# Substitutions in a minibinder against a bacterial DinB family protein

Target, a bacterial DinB family protein: MTAQEHLVRLSDRNFQTLSQTVRAFPKDKLDWKPAPGSRSALDQLQEIATILEASGDMYKTYKLEFNPEDFGAWMERRQQYTDAEELLQMIEKVTASNNETIMGIPEEDLVKPFEMPWPGEFRVIDVLGYHPWNMAYHDAQINYIASMLETPGEE

Starting binder, 64 residues: SEFYKRIKELQYLIFNARSRKEREEVIKALVEFLKGYPDKKKEVSYGMFKHFYGVTDKEIEEAQ

Computed backbone of the complex, before any changes:
Amino acid sequence: MTAQEHLVRLSDRNFQTLSQTVRAFPKDKLDWKPAPGSRSALDQLQEIATILEASGDMYKTYKLEFNPEDFGAWMERRQQYTDAEELLQMIEKVTASNNETIMGIPEEDLVKPFEMPWPGEFRVIDVLGYHPWNMAYHDAQINYIASMLETPGEE
Amino acid sequence: SEFYKRIKELQYLIFNARSRKEREEVIKALVEFLKGYPDKKKEVSYGMFKHFYGVTDKEIEEAQ
Repeated sequence: MTAQEHLVRLSDRNFQTLSQTVRAFPKDKLDWKPAPGSRSALDQLQEIATILEASGDMYKTYKLEFNPEDFGAWMERRQQYTDAEELLQMIEKVTASNNETIMGIPEEDLVKPFEMPWPGEFRVIDVLGYHPWNMAYHDAQINYIASMLETPGEE
Repeated sequence: SEFYKRIKELQYLIFNARSRKEREEVIKALVEFLKGYPDKKKEVSYGMFKHFYGVTDKEIEEAQ
């Protein structure tokens, strides 16, 4: 199994576990914030569904540009998506599109530098792995929010 | 442009800050730099630093 085949398998698995988490989550609590300054399940799903919209031609150039105006537009645009099933459909499409990209990148390119707009040393394989990581990261946080909702309150 | 170049420099500095004092100096530099820009540009720039680098509203207020 190649590294690219492994990433595709991981992405599909992480989408399935995220889907299970979201479908079990109480819909009337999707936008609930556990604490001031914390993020709701809805906010996190909006991020997963939309963060890769800014990719542009980055897998042709191995460079991503993302400036403050891009951030602002992203934050405004993602707020329109408030339905859990719609968000899962969007994430499913992103997962499929990212899997096509993973399998389309030449294996020798995986170790090439990828220029990100923020600090760090990134290679093509690191950027390809972002989406499966992002799904698992937020899946864990959404599960934690769900556990708070299921805990009986004691006054 | 000069704006985007400086924003990228500040991202590098906040990421590499080794101490509370260095972090505070970077946030102060960010606040001073943004004073010359319209409110919309300040808002999206602060939003980006808060979202990706954990900068807090309190830290921004203290750097004013």

The site comprised target residues F66–E76, which run from a loop into a helix, together with E47 and the P117–P119 loop. Binder helices 1 and 3 lay against it, with binder K40 and K41 forming salt bridges to target E76 and E69, respectively. All structures and outcomes here came from a structural model and remain unverified by experiment. Each trial was built on and compared with the current lead, initially the starting binder.

## Trial 1: F3Y and G47L

Binder F3 grazed target P68 and E69, and binder G47 grazed F71. Adding a hydroxyl to the first and a leucine side chain to the second was predicted to impair binding severely. No reliable pose emerged; leucine may have crowded a space that suited glycine.

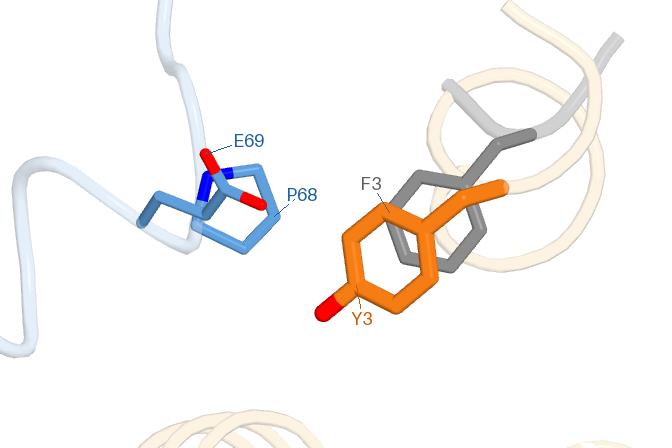
F3Y near target P68 and E69, with the old side chain gray, the new one orange and target residues blue. These views use one predicted model apiece and draw its polar contacts as dashes; some don't hold up in repeat predictions, and the text doesn't count them.

## Trial 2: S45Y and M48V

In helix 3, binder S45 lay at the edge of target P68, while M48 packed against P68 and F71. Predicted binding fell sharply, and the binder could not be placed with confidence. Valine may have lacked methionine's reach, or tyrosine may have been too bulky.

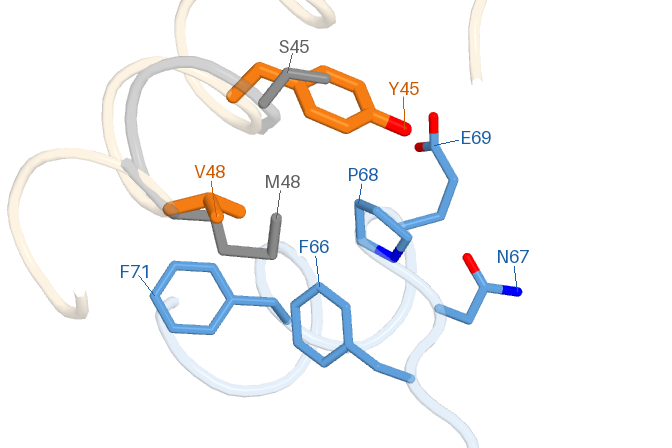
M48V and S45Y beside target F66–E69 and F71.

## Trial 3: Y4M and K8I

Binder Y4 covered target N67, P68 and E69 and hydrogen-bonded to E69; K8 brushed P117. These nonpolar replacements were predicted to impair binding greatly, leaving the pose uncertain. Methionine could not preserve the hydrogen bond, but its effect was not separated from that of K8I.

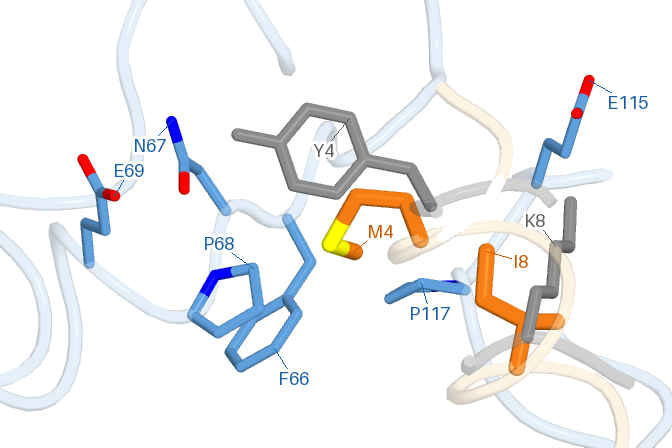
Y4M and K8I with target F66–E69, E115 and P117.

## Trial 4: I7W and F15I

In helix 1, binder I7 rested on target P68 and F15 on P119. The model predicted a large loss of binding and found no dependable arrangement. Aromatic rings pack well against proline, so removing the ring at position 15 was one plausible cause.

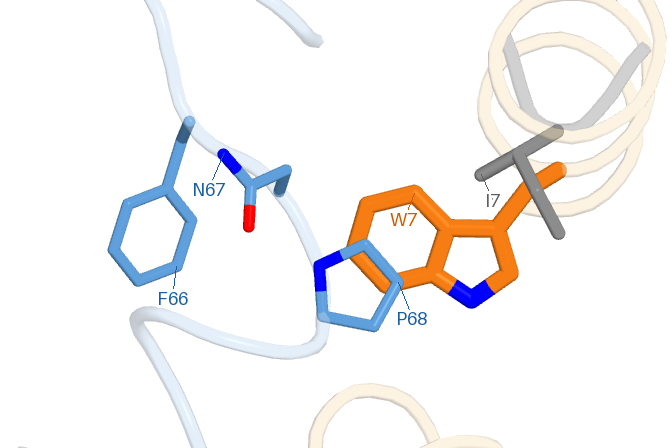
I7W beside target F66, N67 and P68.

## Trial 5: F15Y and Y53V

Binder F15 contacted target P119, which Y53 approached only lightly, along with W118. Binding was predicted to be much weaker, with no well-defined pose. The added hydroxyl or valine's poor helix propensity might have mattered, but the contacts did not settle this.

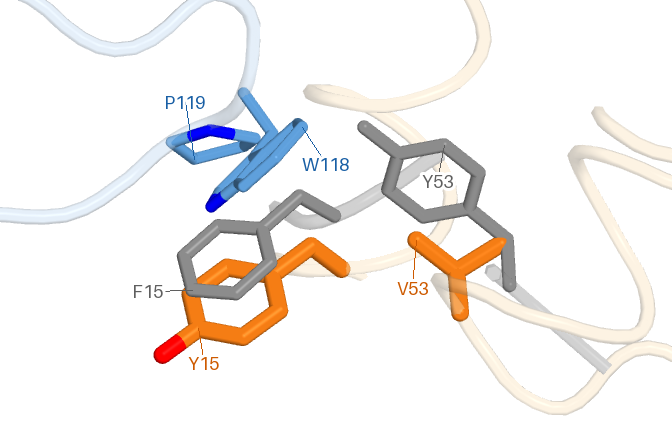
F15Y and Y53V around target W118 and P119.

## Trial 6: M48W and H51D

Binder M48 and H51 both packed on target F71, with M48 also reaching P68 and H51 hydrogen-bonding to E47. Together the substitutions were predicted to impair binding heavily, and placement became unreliable. Aspartate probably faced repulsion from E47, and tryptophan may have been oversized.

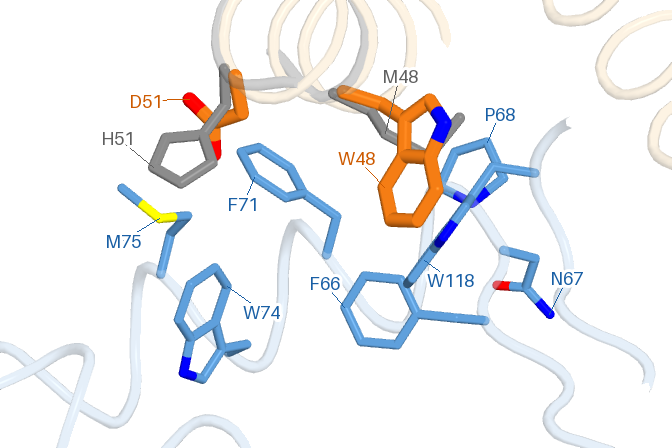
H51D and M48W, overlaid on the earlier design's pose, with target F66, P68, F71 and W74.

## Trial 7: I7V and H51D

H51D, at the contact with target E47 and F71, was now paired with a shortening of binder I7, which touched P68. A steep drop in binding was again predicted, without a trustworthy pose. The repeat strengthened the case against an acid near E47, although H51D was never tested alone.

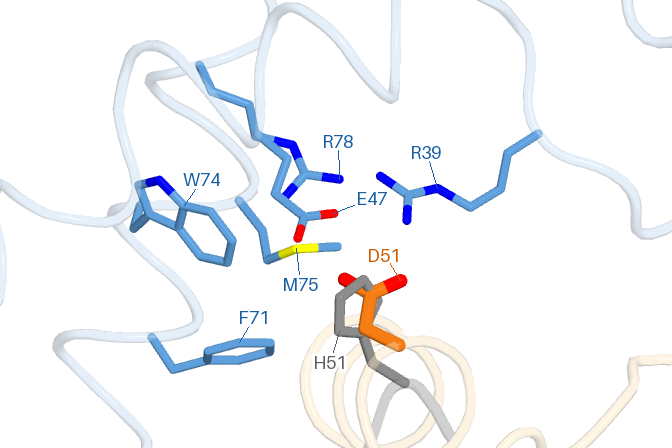
H51D among target R39, E47, F71, W74, M75 and R78.

## Trial 8: F15M and F52V

Binder F15 packed on target P119, and F52 on F66 and F71. Removing both rings was predicted to impair binding severely. The complex was left unresolved, perhaps because valine could not span the target's phenylalanines or methionine covered the proline poorly.

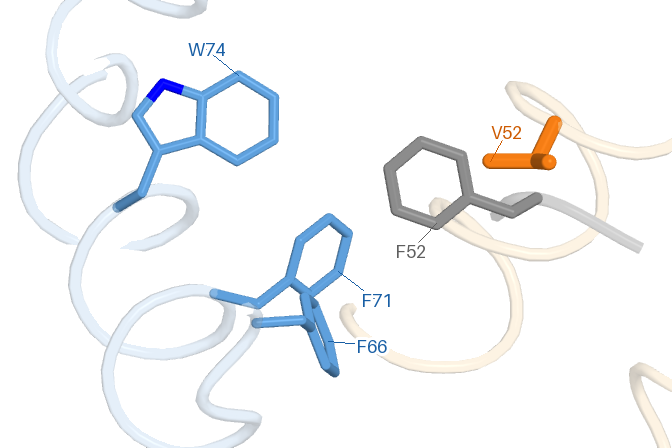
F52V facing target F66, F71 and W74.

## Trial 9: Y4D and M48L

Binder Y4 lay along target N67–E69, and M48 against P68 and F71. Predicted binding deteriorated greatly, and no credible pose remained. Aspartate may have been repelled by E69, while branched leucine may have fitted less well than methionine.

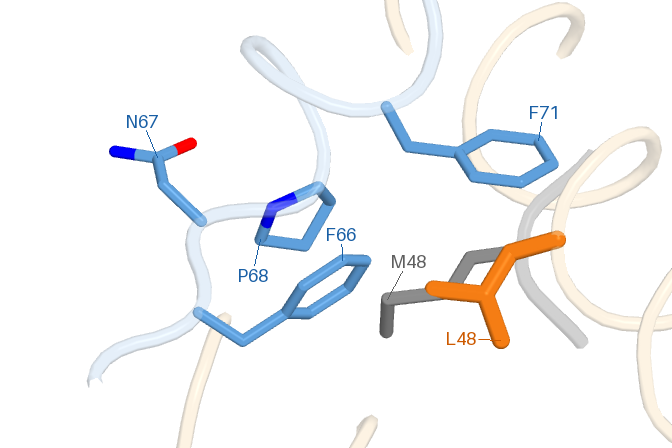
M48L beside target F66, N67, P68 and F71.

## Trial 10: Y4N and H51Y

Binder Y4 hydrogen-bonded to target E69 and packed on N67–E69; H51 hydrogen-bonded to E47 and packed on F71. This pair was predicted to improve binding greatly and became the current lead.

Y51 hydrogen-bonded to target R39, E47 and R78 and packed against these residues, F71, W74 and M75. Tyrosine's longer reach likely let its ring cover the nonpolar side chains while its hydroxyl both donated and accepted hydrogen bonds. N4 kept only the N67 contact, and binder K41 lost its salt bridge to E69, which pointed to H51Y as the likelier source of the gain.

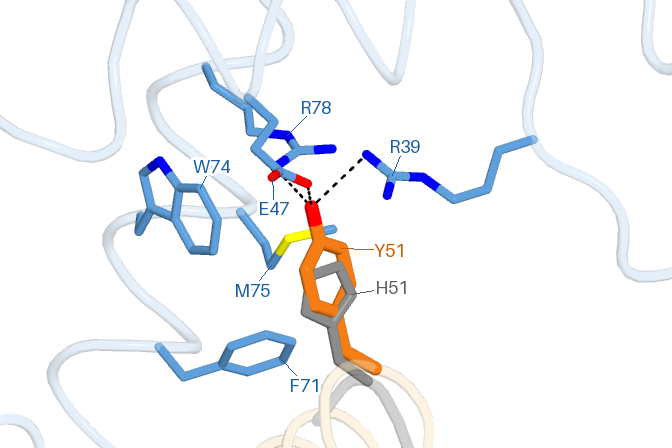
H51Y among target R39, E47, F71, W74, M75 and R78.

## Trial 11: Y12R and F52M

Binder Y12 sat on target P119, and F52 against F66 and F71. Exchanging these rings for flexible chains was predicted to impair binding drastically, and the pose became indeterminate. Methionine may have matched the aromatic patch poorly, though arginine could also have contributed.

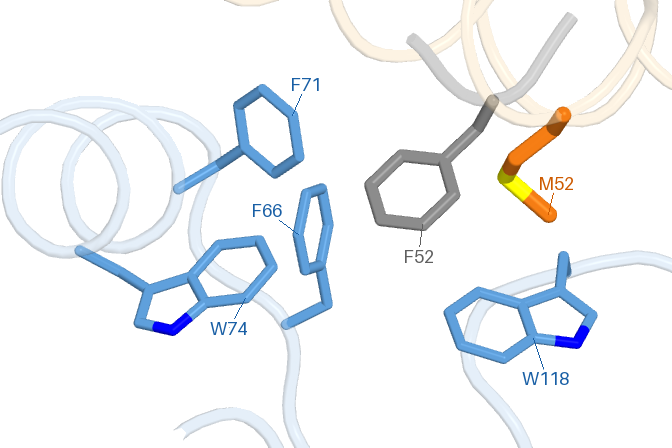
F52M near target F66, F71, W74 and W118.

## Trial 12: V44D and M48Y

Binder V44 packed on target P68 and G72, and M48 on P68 and F71. The model predicted improved binding, so both substitutions joined Y4N and H51Y in the current lead.

Y48 retained methionine's contacts, extended to target F66 and N67, and hydrogen-bonded to the F66 backbone. A ring with a polar tip may have suited this spot in a way that valine, leucine and tryptophan did not. D44 touched only P68. Elsewhere, binder Q11 gained a hydrogen bond to the target's P117 backbone, and F3 slipped off P68.

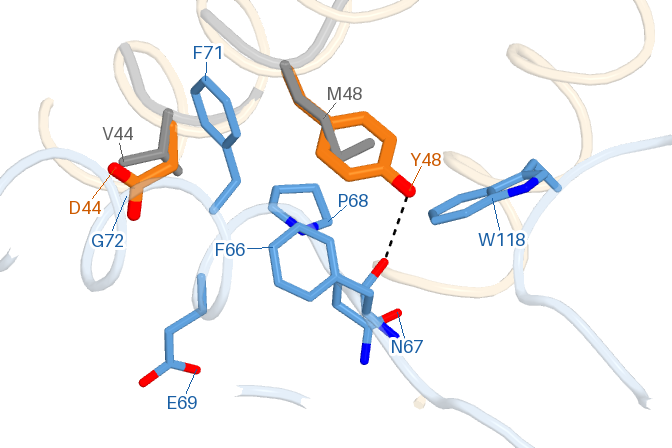
M48Y and V44D with target F66–E69, F71, G72 and W118.

## Trial 13: D44H and F52I

Binder D44 contacted target P68, while F52 lay on F66 and F71. The pair was predicted to impair binding substantially. H44 shifted to target G72, I52 traded both phenylalanines for W118, and binder Y51 lost hold of R39 and M75. The ring at position 52 may therefore have helped seat its neighbor.

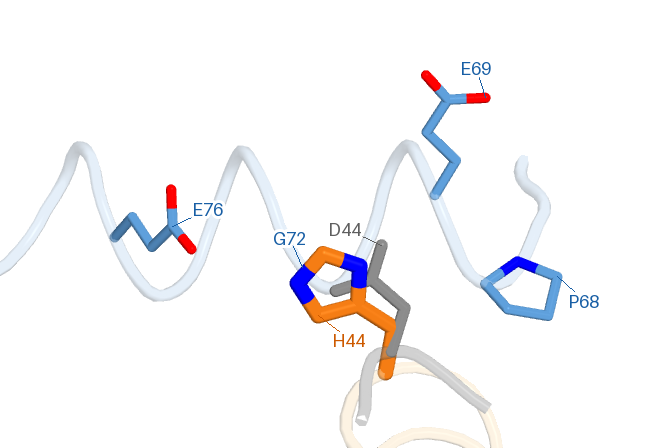
D44H near target P68, E69, G72 and E76.

## Trial 14: F15T and Y51Q

Binder F15 packed on target P119, and Y51 engaged R39, E47, F71, W74, M75 and R78. A large decline in binding was predicted. T15 still touched P119, but Q51 kept only the E47 hydrogen bond and F71 packing, and binder Y48 lost its bond to the F66 backbone. New contacts from binder F3 and N4 around P68 and E69 apparently could not offset these losses.

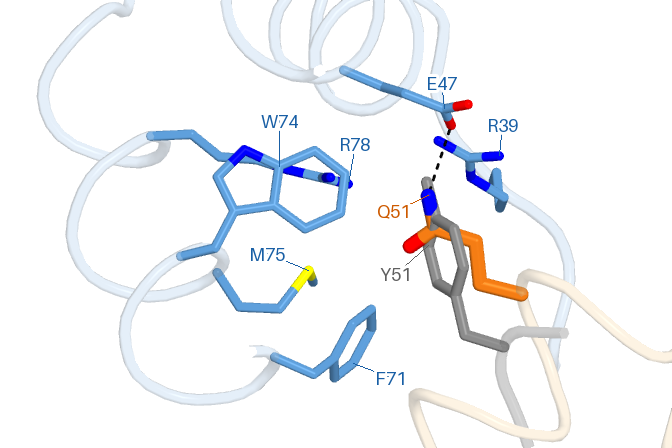
Y51Q among target R39, E47, F71, W74, M75 and R78.

## Trial 15: N4Q and Y12F

Binder N4 rested against target N67, and Y12 against P119. These conservative substitutions were predicted to impair binding. Both new residues only skimmed their partners, suggesting looser seating of helix 1, although the contacts did not show which substitution was responsible.

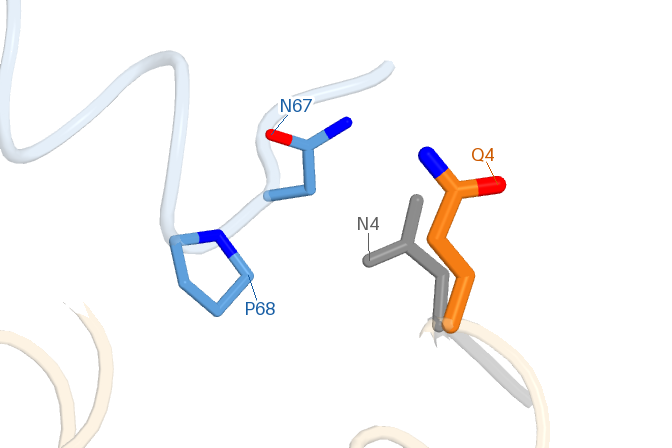
N4Q beside target N67 and P68.

## Trial 16: I7W and Y12E

Binder I7 packed on target P68, and Y12 on P119. Binding was predicted to improve, and both substitutions were kept.

W7 and E12 retained the same proline partners. Binder F3, Q11 and K41 gained packing on target P68, P119 and E69, respectively, while N4 left N67 and Y48 left P68. The broad indole may have covered P68 better, but neither substitution was isolated. I7W had also appeared in trial 4, so that loss probably reflected F15I or the earlier background.

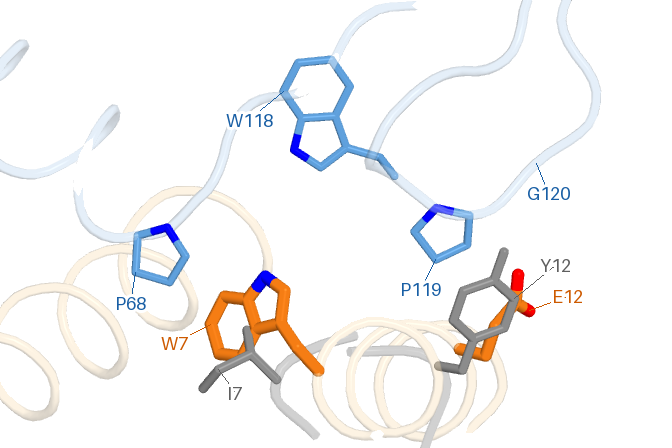
Y12E and I7W with target P68, W118, P119 and G120.

## The final design

The best design overall came from trial 16 and carried Y4N, I7W, Y12E, V44D, M48Y and H51Y. Its interface was modelled with confidence, and it was predicted to bind far better than the starting binder.

Final sequence: SEFNKRWKELQELIFNARSRKEREEVIKALVEFLKGYPDKKKEDSYGYFKYFYGVTDKEIEEAQ

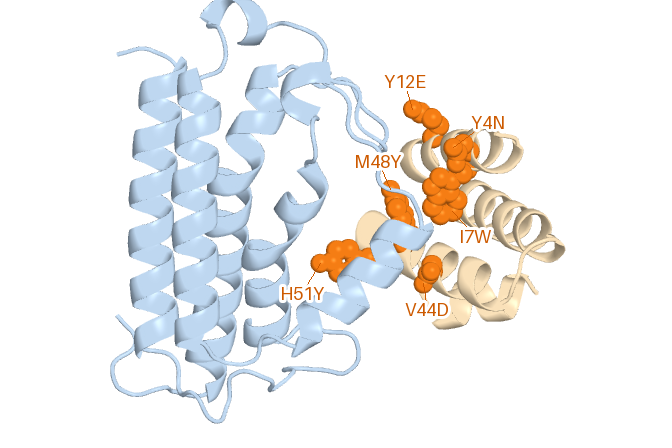
The whole final complex, with the target pale blue, the binder pale orange and side chains differing from the start as orange spheres.

## What the target wants from a binder

The predictions favored an aromatic face on binder helix 3: tyrosine at 51 to reach target R39, E47 and R78; tyrosine at 48 to hydrogen-bond with the F66 backbone and W118; and phenylalanine at 52 against F66, F71 and W118. Lysines at binder positions 40 and 41 complemented target E76 and E69.

On helix 1, the favored design covered target P68 with F3 and W7, and P119 with Q11, E12 and F15, with Q11 also bonding to the P117 backbone. Small polar side chains were accommodated at binder positions 4 (asparagine) and 44 (aspartate).

The predictions argued against aspartate or glutamine at binder position 51, aliphatic side chains at 52, valine, leucine or tryptophan at 48, and replacing F15. Because every substitution was tested in a pair, these preferences remained inferences, best supported at positions 51 and 52.